# Side-chain changes in a nanobody designed against ArsC

A lysine, long and positively charged, stands at the head of a mostly hydrophobic stretch of loop in the target, the arsenate reductase ArsC. This stretch, a second loop and a helix bearing aromatic residues made up the site considered here.

Target sequence: MAKIKVLFVCSENTTRSQMAQAWLTHLCGDRFEAHSAGIHPGKEVHPFAVRVMKEVGIDLSAHRTQSVFDVYKSGAVFNYIITVCDQASAEKCPVFLGLVRQIHWDVPDPSDHGGSDQEELQAMREMRDAMRDSIEQWCLQSKDSLNHTP

Starting nanobody: QVQLVESGGGLVQAGGSLRLSCAASGRTISTYAMAWFRQAPGKEREFVAAVNSGGIAKYADSVKGRFTISRDNAKNTVFLQMNSLKPEDTAVYYCAALEYDIIVAADDVKSYWGQGTQVTVSS

This is the structural model for those sequences.
């Protein structure tokens, strides 16, 4: 059967949505096809995101950032859109109007941490691991609820 | 290029109703998502309601159950029915045409805006 298509969206597509895409591919890629995009895509995947994901055996070095508007223009269709942004901050989370299931996960941007490179890397590792747990819980805990749209 | 003109604003007492209209010209709205935003004095413009080209609607939590967005593609017009109005609904209401089924804050570069219509809800 065709895989369930999922689009992860954050502001810049440099950290949070890239990690979410990579974790879903790694943990549940037999059933899910994961994509990611940003509202205002940054130039590249954040080097610290590449580094911390490599620590757990996942290679983001070939990943590219992309605009959610270009993904829409391409005609790509998704079963789920999951926004991974911080509504408690000034960050503006997008709203999607299609027939797709829309899910929101509040995820602070670890690159806004401030402080030393080592502090930012540690914040990135913590977000990496929290994202793994969220993805695992979502894609593994209830197959029927993910495939069923009441 | 799409031109949008809002109408139907005015003064209404709390608990009352108003129906806003947004007449589009220049292009048919049939392929656009259409939205209403509002801006109260001293506040940022905020999302109110939207309806995509296929008729799927979404609402801000603050207006859900009280406001209804609809579109008439044959008349190239979008409506916002506002019931049970509260003083907090006082704002300039803007109609927007969105090239994508994606709503972002008012700085979306792929959208067209009307000039706005004032809604004032007195207590």
């Amino acid at each position: 059967m065709a895989k369930i298509k999922v689009l992860f969206v954050c502001s810049e597509n440099t950290t949070r949505s890239q990690m979410a895409q990579a974790w879903l591919t790694h943990l549940c890629g037999d059933r899910f096809e994961a994509h990611s995009a940003g509202i205002h895509p940054g130039k590249e995947v954040h080097p610290f995101a590449v580094r911390v994901m490599k620590e757990v055996g996942i290679d983001l070095s070939a990943h590219r950032t992309q605009s959610v508007f270009d993904v829409y223009k391409s005609g790509a269709v998704f079963n789920y859109i999951i926004t991974v942004c911080d509504q408690a901050s000034a960050e503006k989370c997008p709203v999607f109007l299609g027939l797709v299931r829309q899910i929101h996960w509040d995820v602070p941007d670890p690159s806004d941490h401030g402080g030393s490179d080592q502090e930012e890397l540690q914040a990135m590792r913590e977000m990496r691991d929290a994202m793994r747990d969220s993805i695992e819980q979502w894609c593994l805990q209830s197959k029927d609820s993910l495939n069923h749209t009441p | 290029q799409v031109q949008l003109v809002e109408s139907g604003g005015g003064l209404v007492q709390a608990g009352g109703s108003l129906r806003l209209s947004c007449a589009a010209s220049g292009r048919t709205i049939s392929t656009y998502a259409m939205a209403w935003f509002r801006q109260a004095p001293g506040k940022e413009r905020e999302f109110v309601a939207a309806v995509n080209s296929g008729g799927i609607a979404k609402y801000a939590d603050s207006v859900k159950g009280r406001f209804t967005i609809s579109r008439d593609n044959a008349k190239n017009t979008v409506f916002l029915q506002m019931n049970s109005l509260k003083p907090e609904d006082t704002a300039v209401y803007y109609c927007a045409a969105l090239e994508y089924d994606i709503i972002v804050a008012a700085d979306d570069v792929k959208s067209y805006w009307g000039q706005g219509t004032q809604v004032t809800v007195s207590s």

All structures and binding effects were computed, and none was measured. Every change was made in the nanobody, which is numbered sequentially rather than by an antibody scheme. The starting design could not be placed reliably on ArsC.

## Trial 1: Asn52Arg + Lys58Asn + Asp101Asn

Per the model, Asn52Arg + Lys58Asn + Asp101Asn probably impaired recognition of the target. The changes added net positive charge across CDR2 and CDR3, but the pose remained uncertain, so no contact could explain the loss.

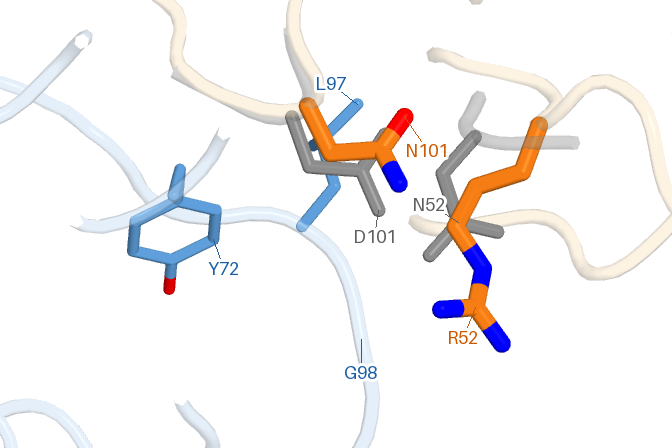
Asp101Asn and Asn52Arg with target Tyr72, Leu97 and Gly98, showing old side chains in gray, new ones in orange and target residues in blue. Dashes in these pictures mark polar contacts in a single prediction; the text goes by what most predictions agree on, which may be fewer bonds.

## Trial 2: Ile103Glu

Ile103Glu, placed in the starting design, seemed unfavorable to predicted binding. A carboxylate replaced a hydrophobic CDR3 side chain, and the binding mode stayed unresolved.

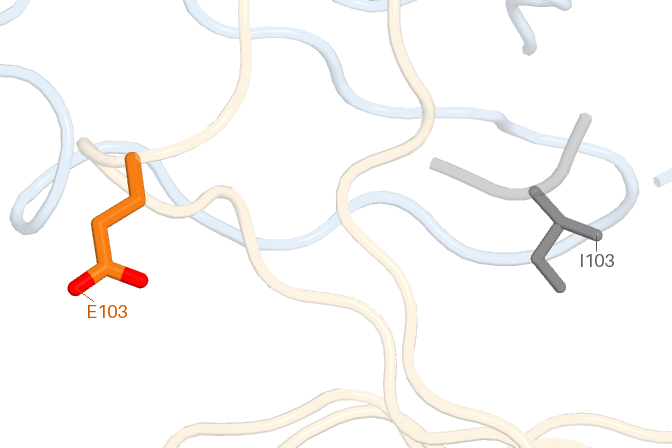
Ile103Glu, with the old binder laid onto the new pose and no target residue close enough to draw.

## Trial 3: Ile103Met

The computed effect of Ile103Met on binding was about neutral, and the starting design was retained. Methionine, unlike glutamate, preserved hydrophobicity. This suggested a preference for a nonpolar residue, although no dependable pose supported the inference.

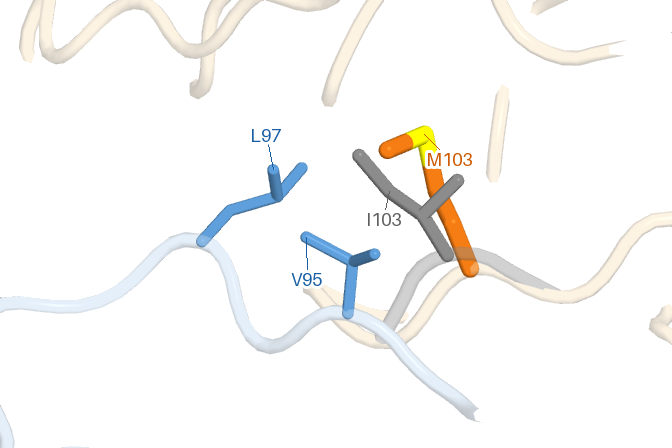
Ile103Met with target Val95 and Leu97.

## Trial 4: Tyr100Arg + Ile103Pro + Ala105Ile

The combination Tyr100Arg + Ile103Pro + Ala105Ile hurt predicted binding. CDR3 lost an aromatic ring and a backbone NH while gaining bulk at position 105. With the complex still ill defined, the cause could not be assigned.

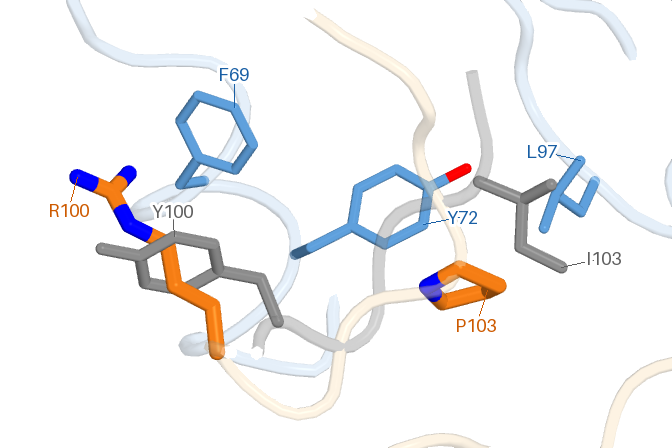
Ile103Pro and Tyr100Arg with target Phe69, Tyr72 and Leu97, the old binder laid onto the new pose.

## Trial 5: Ile56Asn + Asp101Thr

With Ile56Asn + Asp101Thr, modelled binding deteriorated relative to the starting design. CDR2 became more polar and CDR3 lost a negative charge, but no trustworthy contacts emerged to account for the result.

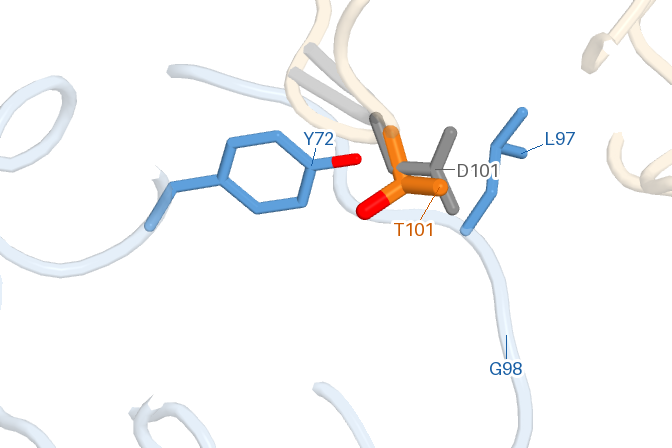
Asp101Thr with target Tyr72, Leu97 and Gly98.

## Trial 6: Glu99Lys + Tyr100Gly

According to the model, Glu99Lys + Tyr100Gly probably weakened recognition. The pair reversed one CDR3 charge and removed the neighboring ring, again without yielding a settled pose.

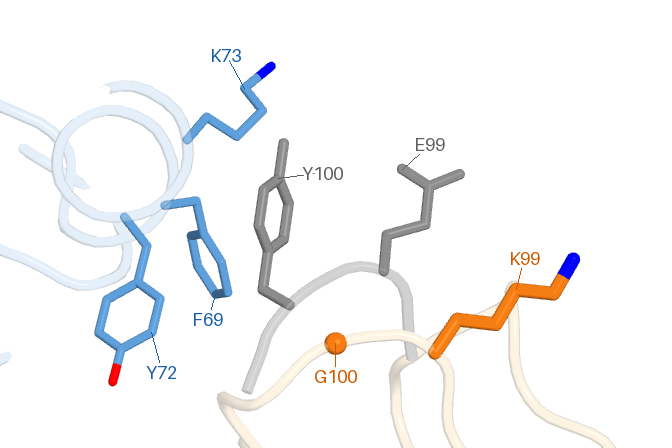
Tyr100Gly and Glu99Lys with target Phe69, Tyr72 and Lys73.

## Trial 7: Asn52Tyr + Glu99His + Asp101Asn

Asn52Tyr + Glu99His + Asp101Asn appeared unfavorable to computed binding. CDR2 gained a ring and CDR3 lost two acidic groups. Placement on ArsC was too uncertain to interpret, and the starting sequence remained the best design so far.

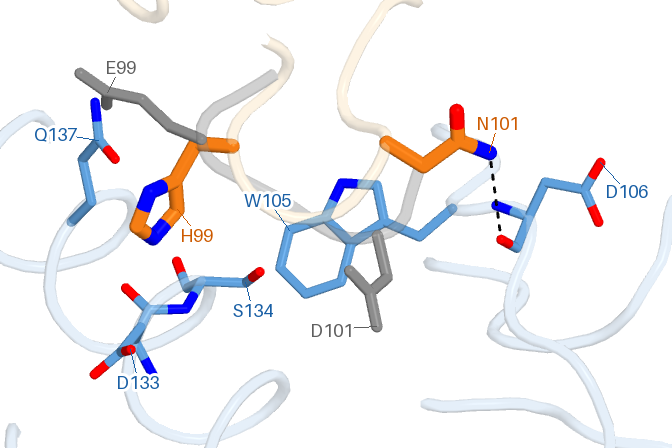
Asp101Asn and Glu99His with target Trp105, Asp106, Asp133, Ser134 and Gln137, the old binder laid onto the new pose.

## Trial 8: Val104Tyr

The predicted effect of Val104Tyr was an improvement in binding, and the change was carried forward. The nanobody now adopted a defined pose, with its new CDR3 tyrosine resting against target Ile39, His40, Lys92, Cys93 and Pro94. A broad ring can cover proline and the aliphatic stem of lysine, and it probably bridged the two target loops in a way that the short valine could not.

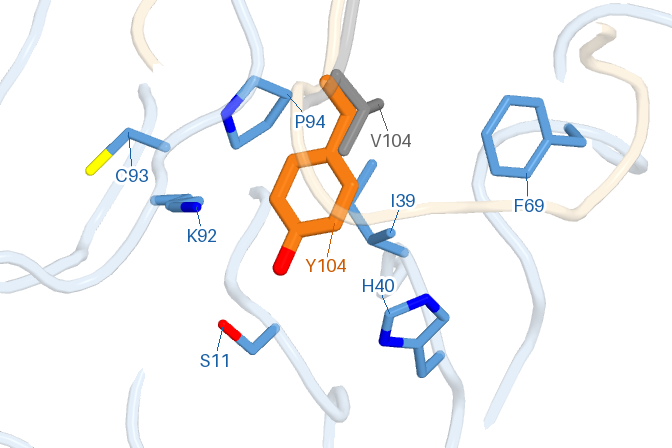
Val104Tyr with target Ser11, Ile39, His40, Phe69, Lys92, Cys93 and Pro94.

## Trial 9: Asn52Trp + Tyr100Glu + Asp107Thr

The set Asn52Trp + Tyr100Glu + Asp107Thr severely hurt predicted binding, and the defined pose was lost. Beforehand, nanobody Asn52 had lain against target Leu97, and nanobody Tyr100 against Phe69, Tyr72 and Lys73 of the target helix. Nanobody Asp107 had made no persistent contact. Glutamate may have suited the aromatic patch poorly, or tryptophan may have crowded the target loop, but the effects were not separated.

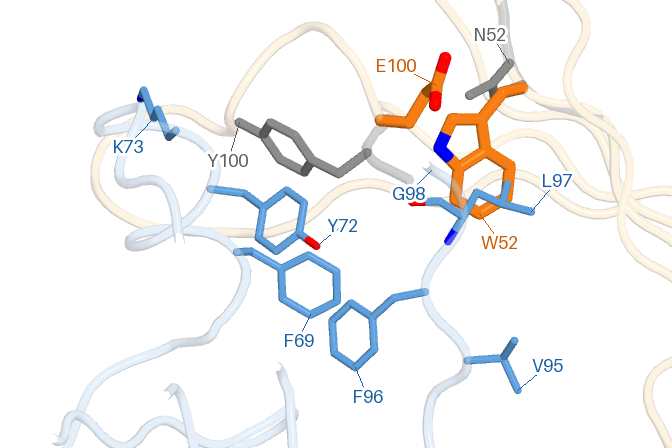
Asn52Trp and Tyr100Glu with target Phe69, Tyr72, Lys73 and Val95 to Gly98, the variant laid onto the earlier design's pose.

## Trial 10: Ala57Thr + Ala106Gly

With Ala57Thr + Ala106Gly, modelled binding improved greatly over the best design so far, and both changes were kept. Neither alanine had engaged ArsC consistently. Afterward, Thr57 in CDR2 grazed target Leu97, and Gly106 in CDR3 grazed target Lys92. Such marginal contacts hardly explained the gain. Glycine may have let CDR3 settle more comfortably, but its contribution was not isolated.

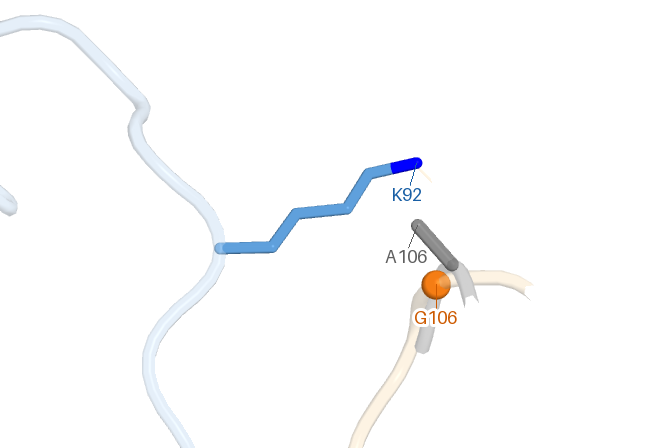
Ala106Gly with target Lys92.

## Trial 11: Tyr100Leu + Tyr104His

Per the model, Tyr100Leu + Tyr104His probably impaired recognition severely. Leucine at nanobody position 100 retained contact with target Phe69 and Lys73 but lost Tyr72. Histidine at position 104 retained target Ile39, Lys92 and Pro94, lost Cys93, and formed a hydrogen bond to the Lys92 backbone. That bond apparently could not offset the reduced packing of the two smaller side chains.

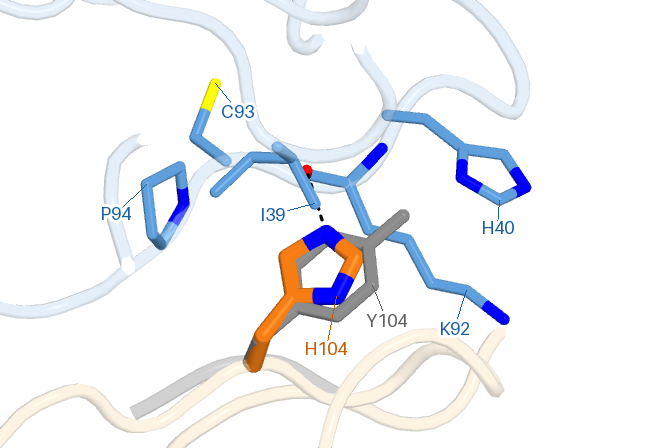
Tyr104His with target Ile39, His40, Lys92, Cys93 and Pro94.

## Trial 12: Gly106Asn

Gly106Asn, placed in the best design so far, seemed unfavorable to predicted binding. The glycine's faint contact with target Lys92 disappeared, and asparagine found no stable partner. A side chain here may have restricted the shape of CDR3.

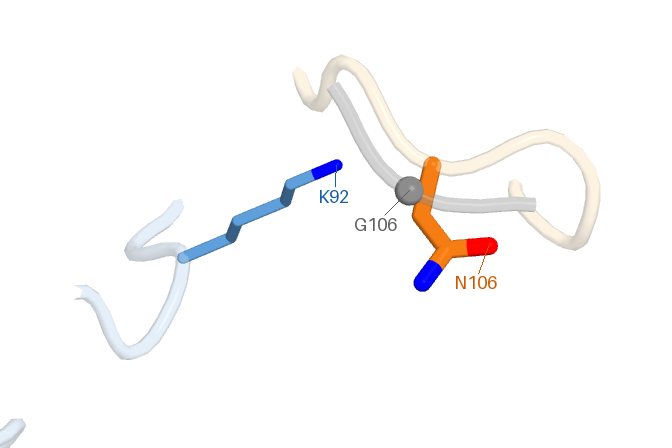
Gly106Asn with target Lys92.

## Trial 13: Gly106Gln

The computed effect of Gly106Gln was a large reduction in binding. Glutamine made fuller contact with target Lys92 than glycine had, so added contact alone was no guide to the outcome. Together with the asparagine result, this suggested that the position needed flexibility or minimal bulk.

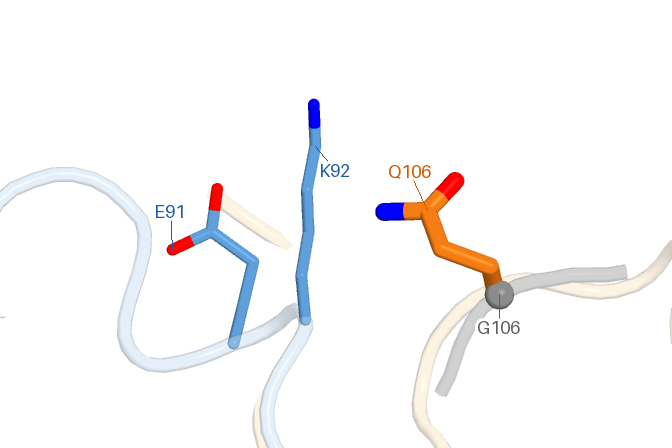
Gly106Gln with target Glu91 and Lys92.

## Trial 14: Tyr104Ile

The single change Tyr104Ile greatly hurt predicted binding. Isoleucine still reached target Ile39, Lys92 and Pro94 but no longer met Cys93, and the salt bridge between nanobody framework Glu44 and target Lys92 was lost. Hydrophobicity alone seemed insufficient. As the earlier valine and histidine variants also suggested, the full tyrosine side chain may have been needed to fill this site, perhaps also positioning the lysine.

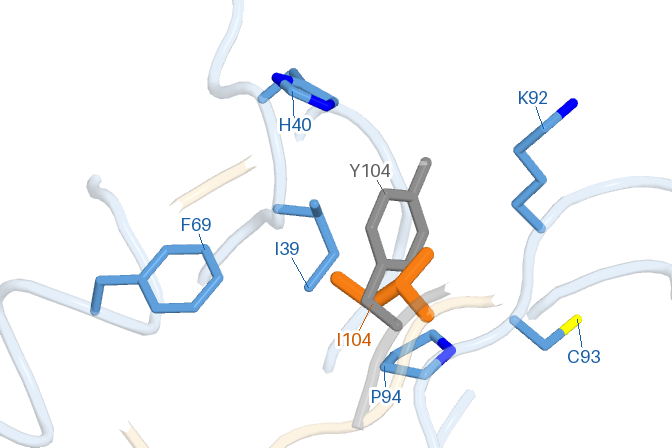
Tyr104Ile with target Ile39, His40, Phe69, Lys92, Cys93 and Pro94.

## Trial 15: Gly54Arg + Ile56Tyr + Asp108Pro

With Gly54Arg + Ile56Tyr + Asp108Pro, modelled binding improved, and all three changes were kept. In CDR2, Ile56 had contacted target Gly98, whereas tyrosine reached Leu99 as well. Nanobody positions 54 and 108 made no lasting target contact before or after, and nanobody Lys58 lost its contact with target Leu97. Wider coverage of the hydrophobic loop was a plausible explanation, although no variant tested the tyrosine alone.

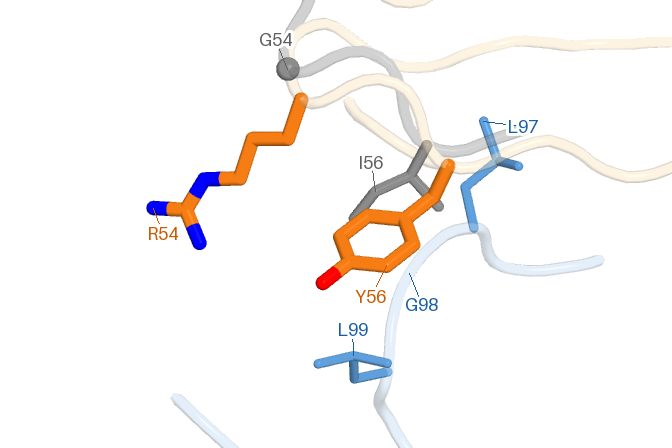
Ile56Tyr and Gly54Arg with target Leu97, Gly98 and Leu99.

## What the target wants from a binder

The best design overall carried Gly54Arg + Ile56Tyr + Ala57Thr + Val104Tyr + Ala106Gly + Asp108Pro. It was predicted to bind far better than the start, through a confidently modelled interface.

Final nanobody: QVQLVESGGGLVQAGGSLRLSCAASGRTISTYAMAWFRQAPGKEREFVAAVNSRGYTKYADSVKGRFTISRDNAKNTVFLQMNSLKPEDTAVYYCAALEYDIIYAGDPVKSYWGQGTQVTVSS

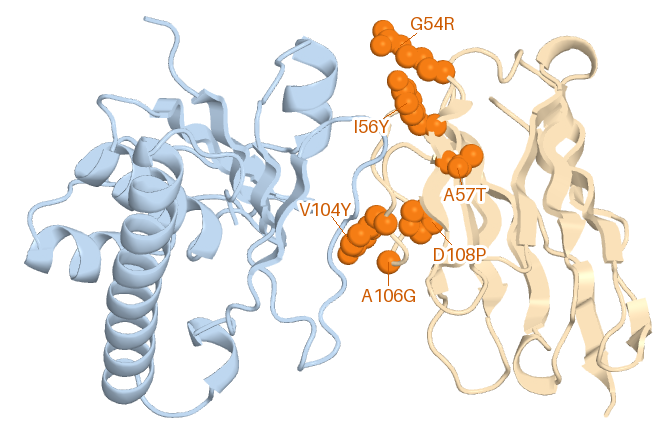
The final complex, with the target in pale blue, the nanobody in pale orange and side chains that differ from the start as orange spheres.

The predictions favored an interface carried by nanobody positions 100 to 104. The best-supported preference was for tyrosine at 104, against target Ile39, Lys92 and Pro94. Nanobody Tyr100 and Ile102 covered the helix around target Phe69 and Tyr72, consistent with a need for aromatic or bulky nonpolar residues there. Nanobody Asp101 and Ile103 formed backbone-to-backbone hydrogen bonds with target Leu97 and Val95, respectively, and position 103 appeared to suit a hydrophobic side chain.

Around this core, nanobody Ala50 and Asn52 met target Leu97, Tyr56 covered target Gly98 and Leu99, and the acidic Glu44 paired with target Lys92. The predictions also favored glycine at nanobody position 106. They disfavored amide side chains there, smaller residues at 104 and glutamate at 103. Replacing Tyr100 was likewise disfavored, though it was only ever tried alongside other changes.